# Tuning a nanobody against a 16S rRNA methyltransferase

The target is 16S rRNA (Guanine966-N2)-methyltransferase from Halobacteroidaceae.

Target sequence: MRIIAGKDKGRRLNRRDGQDVRPTSDRTKEALFNILGSEIVGVRFLDLFAGFGGIGLEALSRGAYETVFVDKSEENIKIVEENIEMLGYEDKSKVVTADVLESLGLLRGNFDLIFMDPPYKQEHLYQATLKEIEKYKLLHPTGIIIMEHHSEAELDLASEYDIIKERDYGNAALTLVKRSE

Starting nanobody, numbered sequentially along the chain: QVQLVESGGGSVQAGGSLRLSCAASGRTSDILAYAWFRQAPGKERENVAVIFVPGGRTYYAESVKGRFTISRDNAKNTVYLQMNSLKPEDTAVYYCAAESRGSGNPRPRHYTLYWGQGTQVTVSS

Backbone model:
Amino acid sequence: MRIIAGKDKGRRLNRRDGQDVRPTSDRTKEALFNILGSEIVGVRFLDLFAGFGGIGLEALSRGAYETVFVDKSEENIKIVEENIEMLGYEDKSKVVTADVLESLGLLRGNFDLIFMDPPYKQEHLYQATLKEIEKYKLLHPTGIIIMEHHSEAELDLASEYDIIKERDYGNAALTLVKRSE
Amino acid sequence: QVQLVESGGGSVQAGGSLRLSCAASGRTSDILAYAWFRQAPGKERENVAVIFVPGGRTYYAESVKGRFTISRDNAKNTVYLQMNSLKPEDTAVYYCAAESRGSGNPRPRHYTLYWGQGTQVTVSS
């Protein structure tokens, strides 16, 4: 796993090779950030179910103002912190060790971009997380939520959100939504 | 680094009231928010109410809005949950939680949730 573009292009990230951690492929990560384009510059980014922090760190490399990383695994969070230190993003990062659904109500402010990649086998987490984001008003009115999911997943999106883009990359897919007017 | 102790749970008839307290001790100066969660048998733990330390802003779950009030005594590091018009579906173990700094290096900013032991609330019809 590596940073694809921006200030840290080509830098390798620390990771654990584990059976239960699925890293976002370099192709999927590149596709996401191509879709986002210059909208990443200066944003406050929320990386939910962060794993090793690959998406949130790519956002910082491409010009995000700040990334908040949330993951319940202390082991994953230690790797996120190592990667933050290696790339020099300590002052642009906030790290939260907590269950995502338990943490969302205690986050401060709102976000321009929110990414979620829950375990594929826990499909209920997509709708549950969307409901919590809306409940606590975590998304900026012009913000975008990005969901990475299995391409065959049948996501039950809350009526508060409209799909603005869907892309399929074999076994993985990206769905981008914004808050309905 | 932060210890939370709940009190005030018990049994009450539907329509009644209870007041839960949560005393915080330890490194309380870094607490960003307090919350009350509850867990009914066989259900996931859910956030009921939040109070942010700066400014005192609050949030409530829709199921308790207008009936429950979270408040804080700034001088005593104590958070309260006033529960009025209680219903049988409010029966649960209630947990106090606080978001505060973890024990590591101050950079990057690292936060975690600290939890109390829980207090049982039982509402009979």

All structures and binding effects here are computed, not measured, and may be mistaken.

## 1. What does p.Phe52Gly/p.Leu113His do?

The binder's Phe52, in CDR2, rests on target Leu106 and Arg108, while its Leu113, in CDR3, meets target Ala98, Glu102 and Leu106. Predicted binding is far weaker, and the starting nanobody remains the working design. No reliable binding arrangement emerges, perhaps because deleting a ring and adding a polar side chain strips hydrophobic cover from target Leu106.

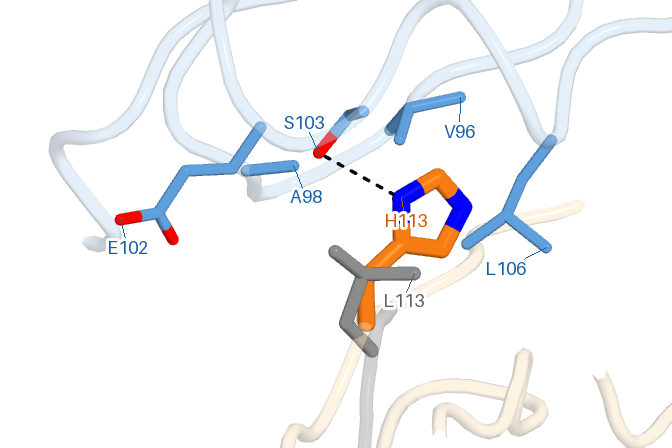
The p.Leu113His site near target Ala98, Glu102 and Leu106, with the old side chain gray, the new one orange and target residues blue. Each close-up shows one of several predicted models, with close polar atoms joined by dashes; only those that persist from model to model count as bonds in the text.

## 2. How does p.Leu32Phe/p.Tyr59Lys fare?

Leu32 in CDR1 grazes target Arg108, and Tyr59 in CDR2 lies against target Tyr136. The pair is predicted to be harmful and is dropped. Phe32 packs against target Arg108, while Lys59 keeps the Tyr136 contact and hydrogen-bonds to the target's Gly105 backbone. Binder Asn47, however, loses its hydrogen bond to Tyr136. The gains may not repay the loss of that bond and an aromatic partner.

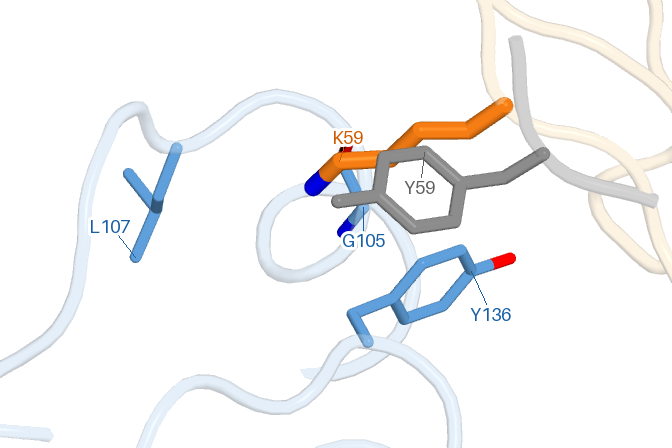
The p.Tyr59Lys site with target Gly105, Leu107 and Tyr136.

## 3. What comes of p.Tyr34Thr/p.Val50Pro/p.Arg109Lys?

Tyr34 in CDR1 has no stable target contact, and Val50 in CDR2 brushes target Gly105 and Leu106. Arg109 in CDR3 forms a salt bridge with target Glu66 and a backbone hydrogen bond with target Val95. Predicted binding is stronger, making this the working design.

Thr34 lightly touches target Leu106, Pro50 settles against target Tyr136, and Lys109 keeps the backbone bond without the salt bridge. Binder Phe52 and Tyr59 also reach target Leu107 and Lys137, respectively. A closer CDR2 fit may explain the gain, though no single mutation can be credited.

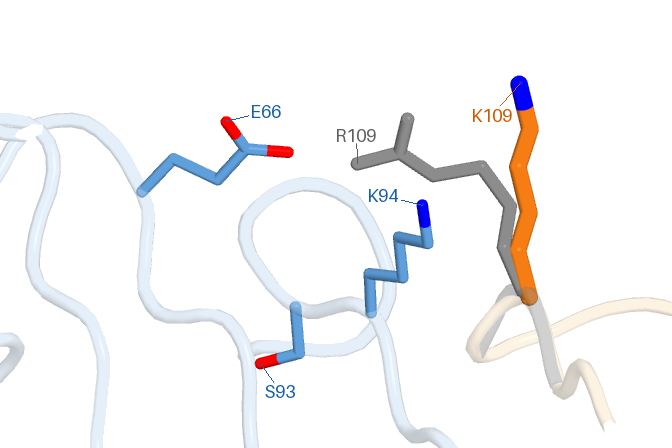
The p.Arg109Lys site with target Glu66, Ser93 and Lys94.

## 4. Where does p.Thr34Pro/p.Phe52Tyr/p.Leu113Arg lead?

All three binder residues touch target Leu106, Thr34 only lightly. This design is predicted to be very harmful and is set aside. It has no dependable placement on the target. Arginine may bring charge into a hydrophobic contact, or proline may strain the nanobody's backbone.

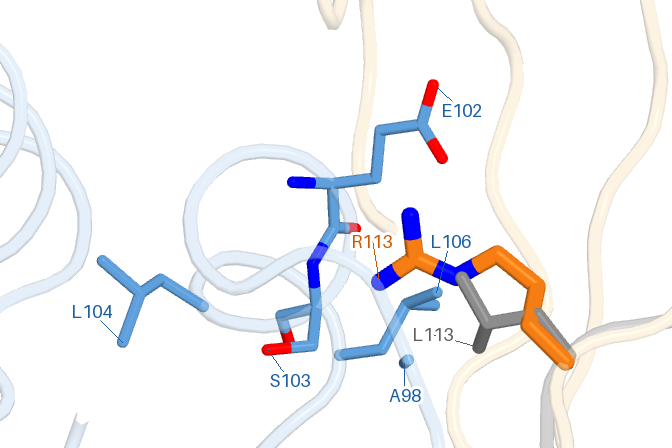
An overlay of p.Leu113Arg on the earlier complex, near target Ala98, Glu102 and Leu106.

## 5. What happens with p.Ala35Glu/p.Arg107His?

Ala35 in CDR1 sits against target Leu106, while Arg107 in CDR3 touches target Glu90 and pairs with target Asp91. Predicted binding is much weaker, so neither mutation is kept. The complex is too uncertain to read, but a carboxylate beside a leucine is plausibly costly, and a mostly neutral histidine would replace arginine's charge poorly.

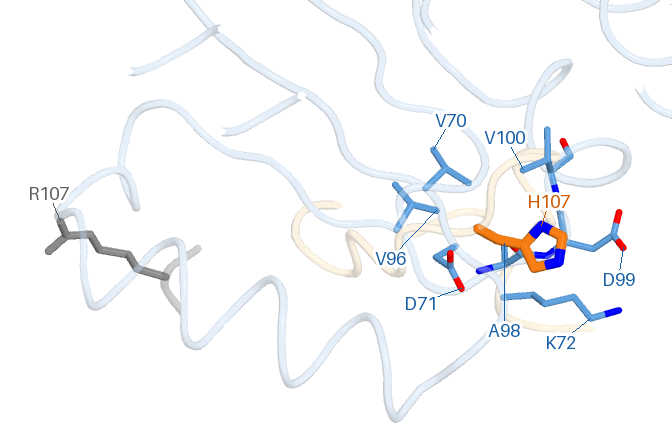
An overlay of p.Arg107His on the earlier complex, with target Val70, Asp71, Lys72 and Asp99.

## 6. Does p.Tyr59Leu/p.Tyr111Phe change the picture?

Binder Tyr59 contacts target Tyr136 and Lys137. Tyr111 in CDR3 bonds backbone to backbone with Val95 and Thr97 on a target strand. Predicted binding is weaker, and the working design stands. Phe111 preserves those bonds, while Leu59 touches Tyr136 but misses Lys137. The shorter reach could be responsible, as could the hydroxyl lost at binder position 111.

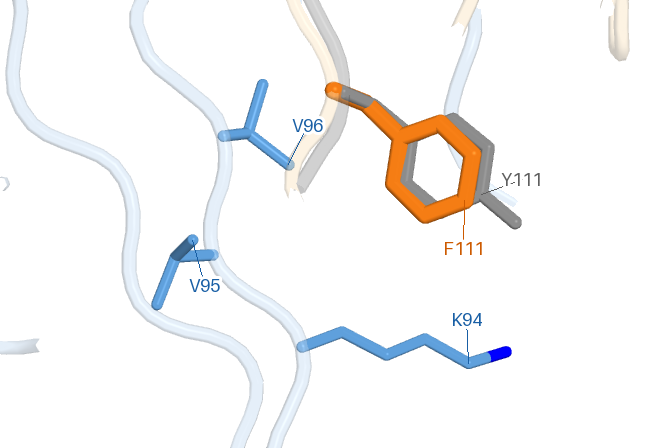
The p.Tyr111Phe site with target Lys94, Val95 and Val96.

## 7. What follows from p.Val53Gln/p.Leu113Trp?

Val53 in CDR2 hydrogen-bonds through its backbone to target Arg108, and binder Leu113 nestles among target Ala98, Glu102 and Leu106. The combination is predicted to be strongly harmful and is discarded. No convincing complex appears. Tryptophan may be too bulky for leucine's space, although the glutamine could also contribute.

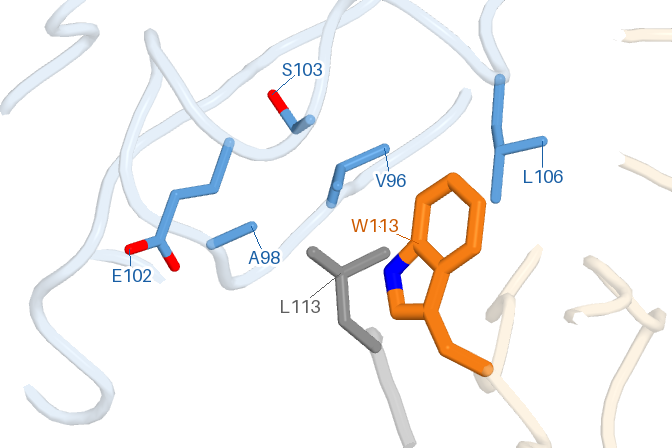
The p.Leu113Trp site with target Ala98, Glu102, Ser103 and Leu106.

## 8. How about p.Ala33Val/p.Arg107Lys/p.Leu113Gln?

Ala33 in CDR1 and binder Leu113 both contact target Leu106, while binder Arg107 meets target Glu90 and Asp91. Predicted binding is far weaker, leaving the working design in place. The nanobody sits differently, with none of the new residues in stable contact with the target. Added bulk and polarity around Leu106 seem likelier causes than the swap that preserves charge.

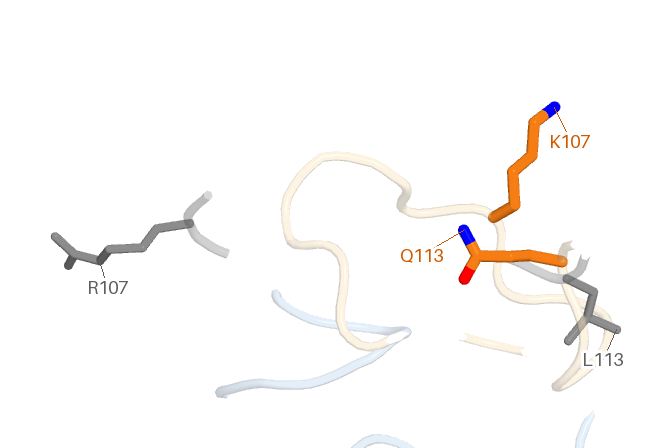
The p.Arg107Lys/p.Leu113Gln sites, with the two binders overlaid.

## 9. What is the effect of p.Gly55Asp/p.Arg107Lys?

Gly55 in CDR2 has no consistent target partner, and binder Arg107 lies against the target's acidic Glu90 and Asp91. The pair is predicted to be helpful and joins the working design. Asp55 forms a salt bridge with target Arg108. Lys107 retains arginine's contacts, including the Asp91 salt bridge, and adds packing there. Both sites now match opposite charges on target loops, which probably underlies the gain.

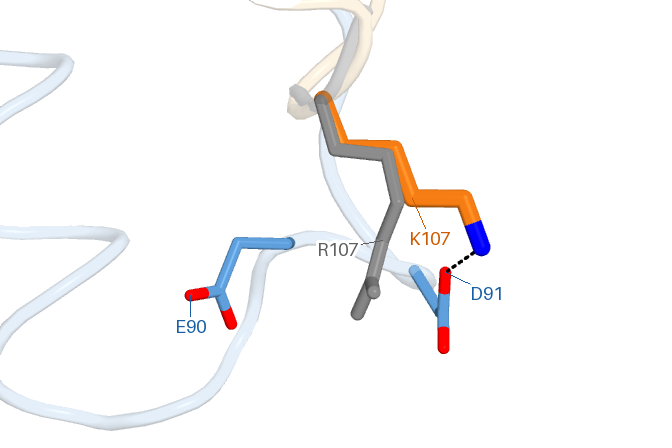
The p.Arg107Lys site with target Glu90 and Asp91.

## 10. How does the interface respond to p.His110Gly/p.Tyr111Gly?

His110 in CDR3 hydrogen-bonds to target Glu81 and Thr97 and touches target Val95. Binder Tyr111 leans on target Lys94 and pairs with that strand's backbone. Predicted binding is much weaker, so both residues stay as they were. No trustworthy arrangement is found. Glycine can still form backbone bonds, but two together remove side-chain contacts and probably loosen the segment.

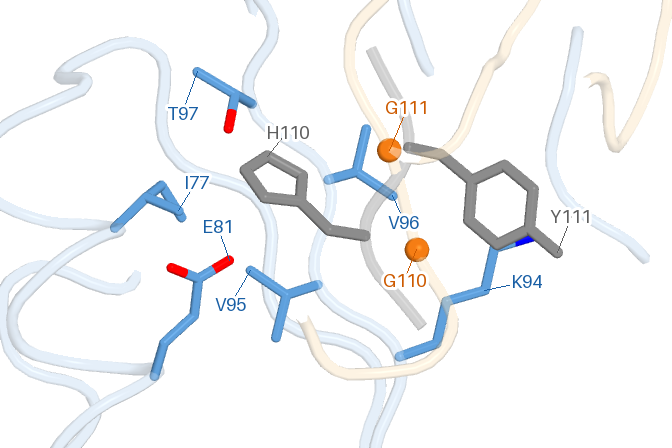
The p.His110Gly/p.Tyr111Gly sites with target Glu81, Lys94, Val95 and Thr97.

## 11. What does p.Glu99Leu/p.Pro108Ile bring?

In the working design's CDR3, Glu99 forms a salt bridge with target Lys94, and Pro108 touches target Glu81, Ile84, Glu90 and Ser93. Predicted binding is stronger, and both mutations are carried forward.

Leu99 now presses on target Leu106, while Ile108 keeps most of proline's partners and trades target Ser93 for Val95. Binder Asn105 gains a hydrogen bond to target Glu85, and binder Lys107 lets go of target Asp91. The added hydrophobic packing and hydrogen bond apparently outweigh the lost salt bridges.

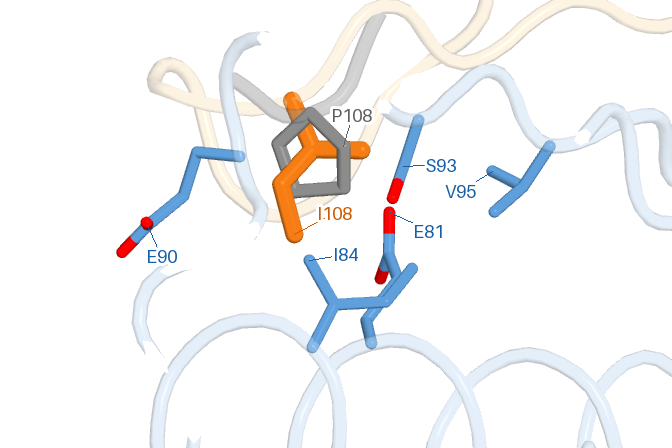
The p.Pro108Ile site with target Glu81, Ile84, Glu90 and Val95.

## 12. How does p.Tyr59Leu/p.Ala97Lys compare?

Binder Tyr59 spans target Tyr136 and Lys137, and Ala97 in CDR3 skims target Leu106. This design is predicted to be harmful and goes no further. Lys97 gains a salt bridge with target Glu102, but binder Phe37 loses its contact there. Leu59 misses target Lys137, and target Tyr136 loses its bond to binder Asn47 and its packing with Pro50. The new charge pair seems insufficient compensation.

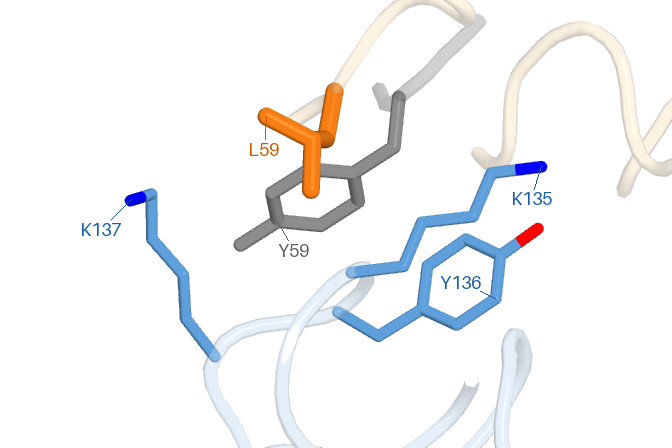
The p.Tyr59Leu site with target Lys135, Tyr136 and Lys137.

## 13. What results from p.Ala35Met/p.Asp55Tyr/p.His110Tyr?

On the binder, Ala35 touches target Leu106, Asp55 pairs with target Arg108, and His110 bonds to target Glu81 and Thr97. Predicted binding is far weaker, and all three mutations are dropped.

Met35 reaches target Gly105 and Leu106, but binder Ala33 and Phe37 lose Leu106, suggesting crowding. Tyr55 finds no lasting partner. Tyr110 extends to target Ile77 and keeps the Thr97 bond, but loses the one to Glu81. The larger side chains appear to cost more than they add.

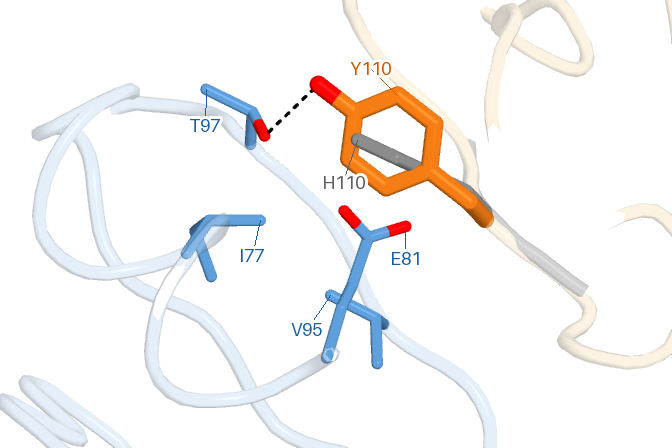
The p.His110Tyr site with target Ile77, Glu81, Val95 and Thr97.

## 14. Does p.Ala33Pro/p.Thr112Tyr make a difference?

Binder Ala33 rests on target Leu106, and Thr112 in CDR3 hydrogen-bonds to the target's Thr97 backbone. The pair is predicted to be very harmful and is not adopted. The nanobody's position becomes uncertain. Proline might distort CDR1, and tyrosine is probably too long to reproduce threonine's bond.

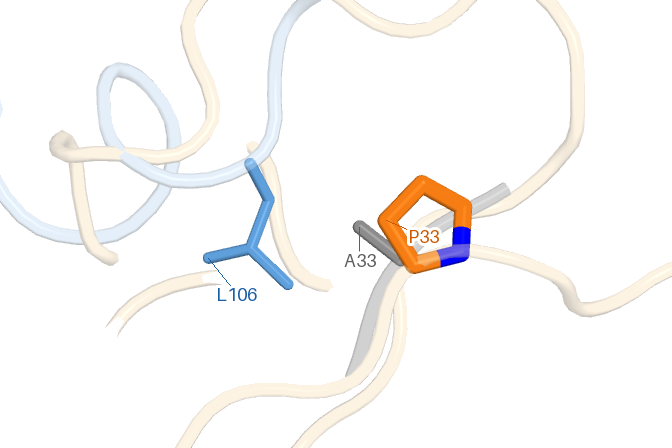
An overlay of p.Ala33Pro on the earlier complex, beside target Leu106.

## 15. Where does p.Asp55Gly/p.Ile108Pro/p.Tyr111Arg land?

Two of these mutations restore starting residues. Binder Asp55 pairs with target Arg108, Ile108 sits by target Ile84 and Val95, and Tyr111 lies on target Lys94. Predicted binding is weaker, so the working design holds.

Gly55 offers a backbone hydrogen bond in place of the salt bridge, and Pro108 keeps isoleucine's partners. Arg111 retains the strand pairing but puts a positive charge near target Lys94. Binder Thr112 also loses its bond to target Thr97, and Leu113 its contact with target Leu106. Repulsion and these losses may share the blame.

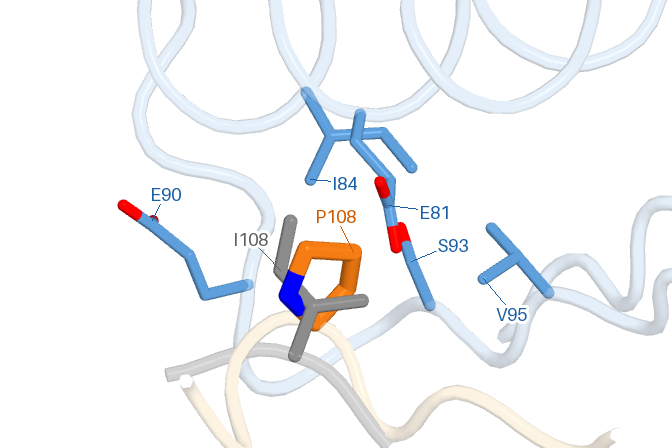
The p.Ile108Pro site with target Glu81, Ile84, Glu90 and Val95.

## 16. What does p.Phe52Leu/p.Tyr111Trp yield?

Binder Phe52 covers target Leu106, Leu107 and Arg108, while Tyr111 lies along the target strand at Lys94. The pair is predicted to be harmless, with binding about level, and the working design is unchanged. Trp111 preserves tyrosine's packing and backbone bonds, whereas Leu52 only grazes the target loop. Either the phenyl ring is dispensable or tryptophan offsets its loss.

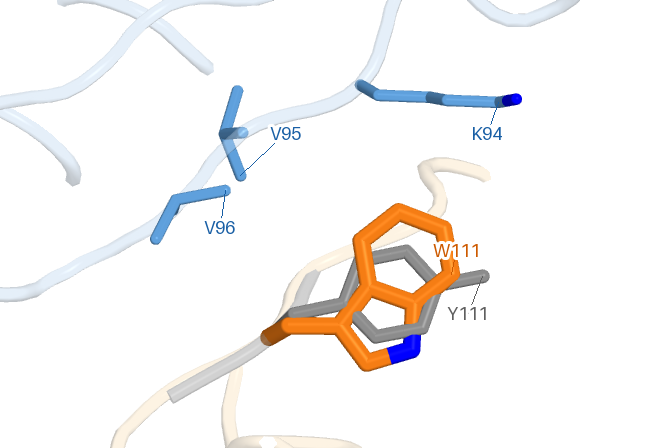
The p.Tyr111Trp site with target Lys94, Val95 and Val96.

## 17. How does p.Ala98Val/p.Tyr111Glu play out?

The binder's Ala98, in CDR3, just reaches target Leu106, and its Tyr111 rests on target Lys94. These mutations are predicted to be harmful and are left behind. Val98 has no stable contact. Glu111 keeps the backbone bonds and forms a salt bridge with Lys94, yet binder Tyr59 loses target Lys137 and Thr112 loses its bond to target Thr97. Matching the charge may not make up for a looser fit elsewhere.

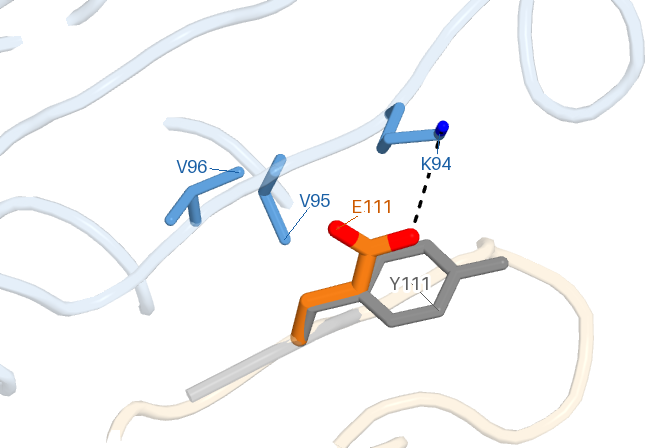
The p.Tyr111Glu site with target Lys94, Val95 and Val96.

## 18. What happens with p.Phe52Pro/p.Val53Thr?

Binder Phe52 lies across target Leu106 to Arg108, and the Val53 backbone bonds to that arginine. Predicted binding is weaker, and neither mutation is kept. Pro52 has no steady partner, Thr53 only brushes target Arg108, and binder Asp55 loses its salt bridge. Binder Asn47 also loses its bond to target Tyr136. Proline may reshape CDR2 and displace its neighbors.

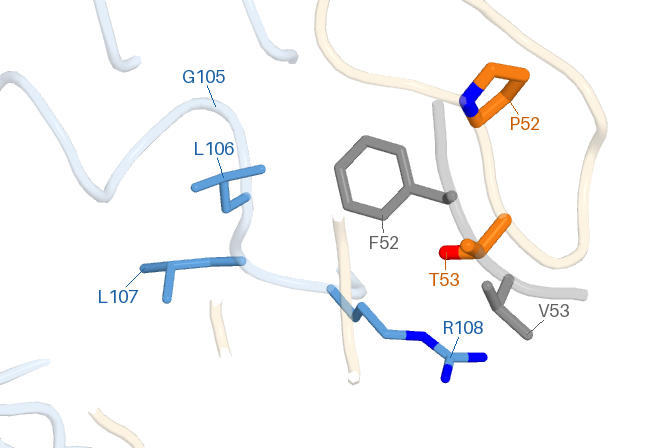
The p.Phe52Pro/p.Val53Thr sites with target Gly105, Leu106, Leu107 and Arg108.

## What does this target want from a binder?

The best overall is design 11, with far stronger predicted binding than the start and a confidently modelled interface. It carries p.Tyr34Thr/p.Val50Pro/p.Gly55Asp/p.Glu99Leu/p.Arg107Lys/p.Pro108Ile/p.Arg109Lys.

Final sequence: QVQLVESGGGSVQAGGSLRLSCAASGRTSDILATAWFRQAPGKERENVAPIFVPDGRTYYAESVKGRFTISRDNAKNTVYLQMNSLKPEDTAVYYCAALSRGSGNPKIKHYTLYWGQGTQVTVSS

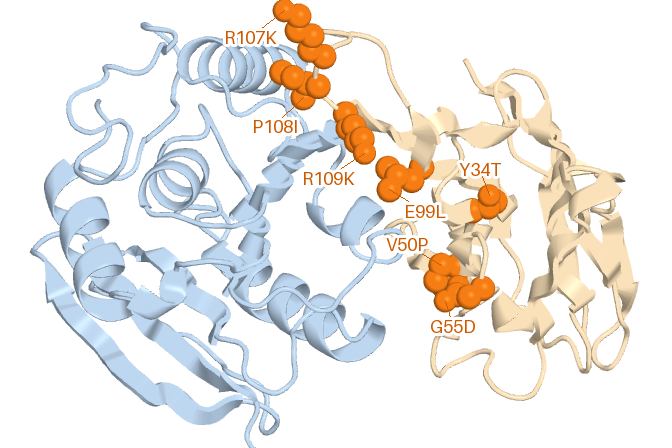
The whole final complex, with the target pale blue, the binder pale orange and side chains that differ from the start as orange spheres.

The predictions favor a hydrophobic collar around target Leu106: small alanines at binder positions 33 and 35, leucines at 99 and 113, and phenylalanines at 37 and 52. Every design replacing Leu113 fares much worse, though each also carries other mutations.

They also favor CDR3 backbone pairing with target Val95 and Thr97. Around it, the binder does best with hydrophobic Ile108, hydrogen-bonding His110 and Thr112, and tyrosine or possibly tryptophan at 111. Elsewhere, binder Asn47, Pro50 and aromatic Tyr59 gather around target Tyr136, acidic Asp55 meets target Arg108, and basic Arg45 meets target Glu102.

Since the mutations come in groups, the warnings are tentative. The predictions argue against bulk or charge in the tight spaces around target Leu106, glycines in the paired CDR3 segment, proline at binder positions 33, 34 or 52, and new salt bridges that come at the expense of existing packing.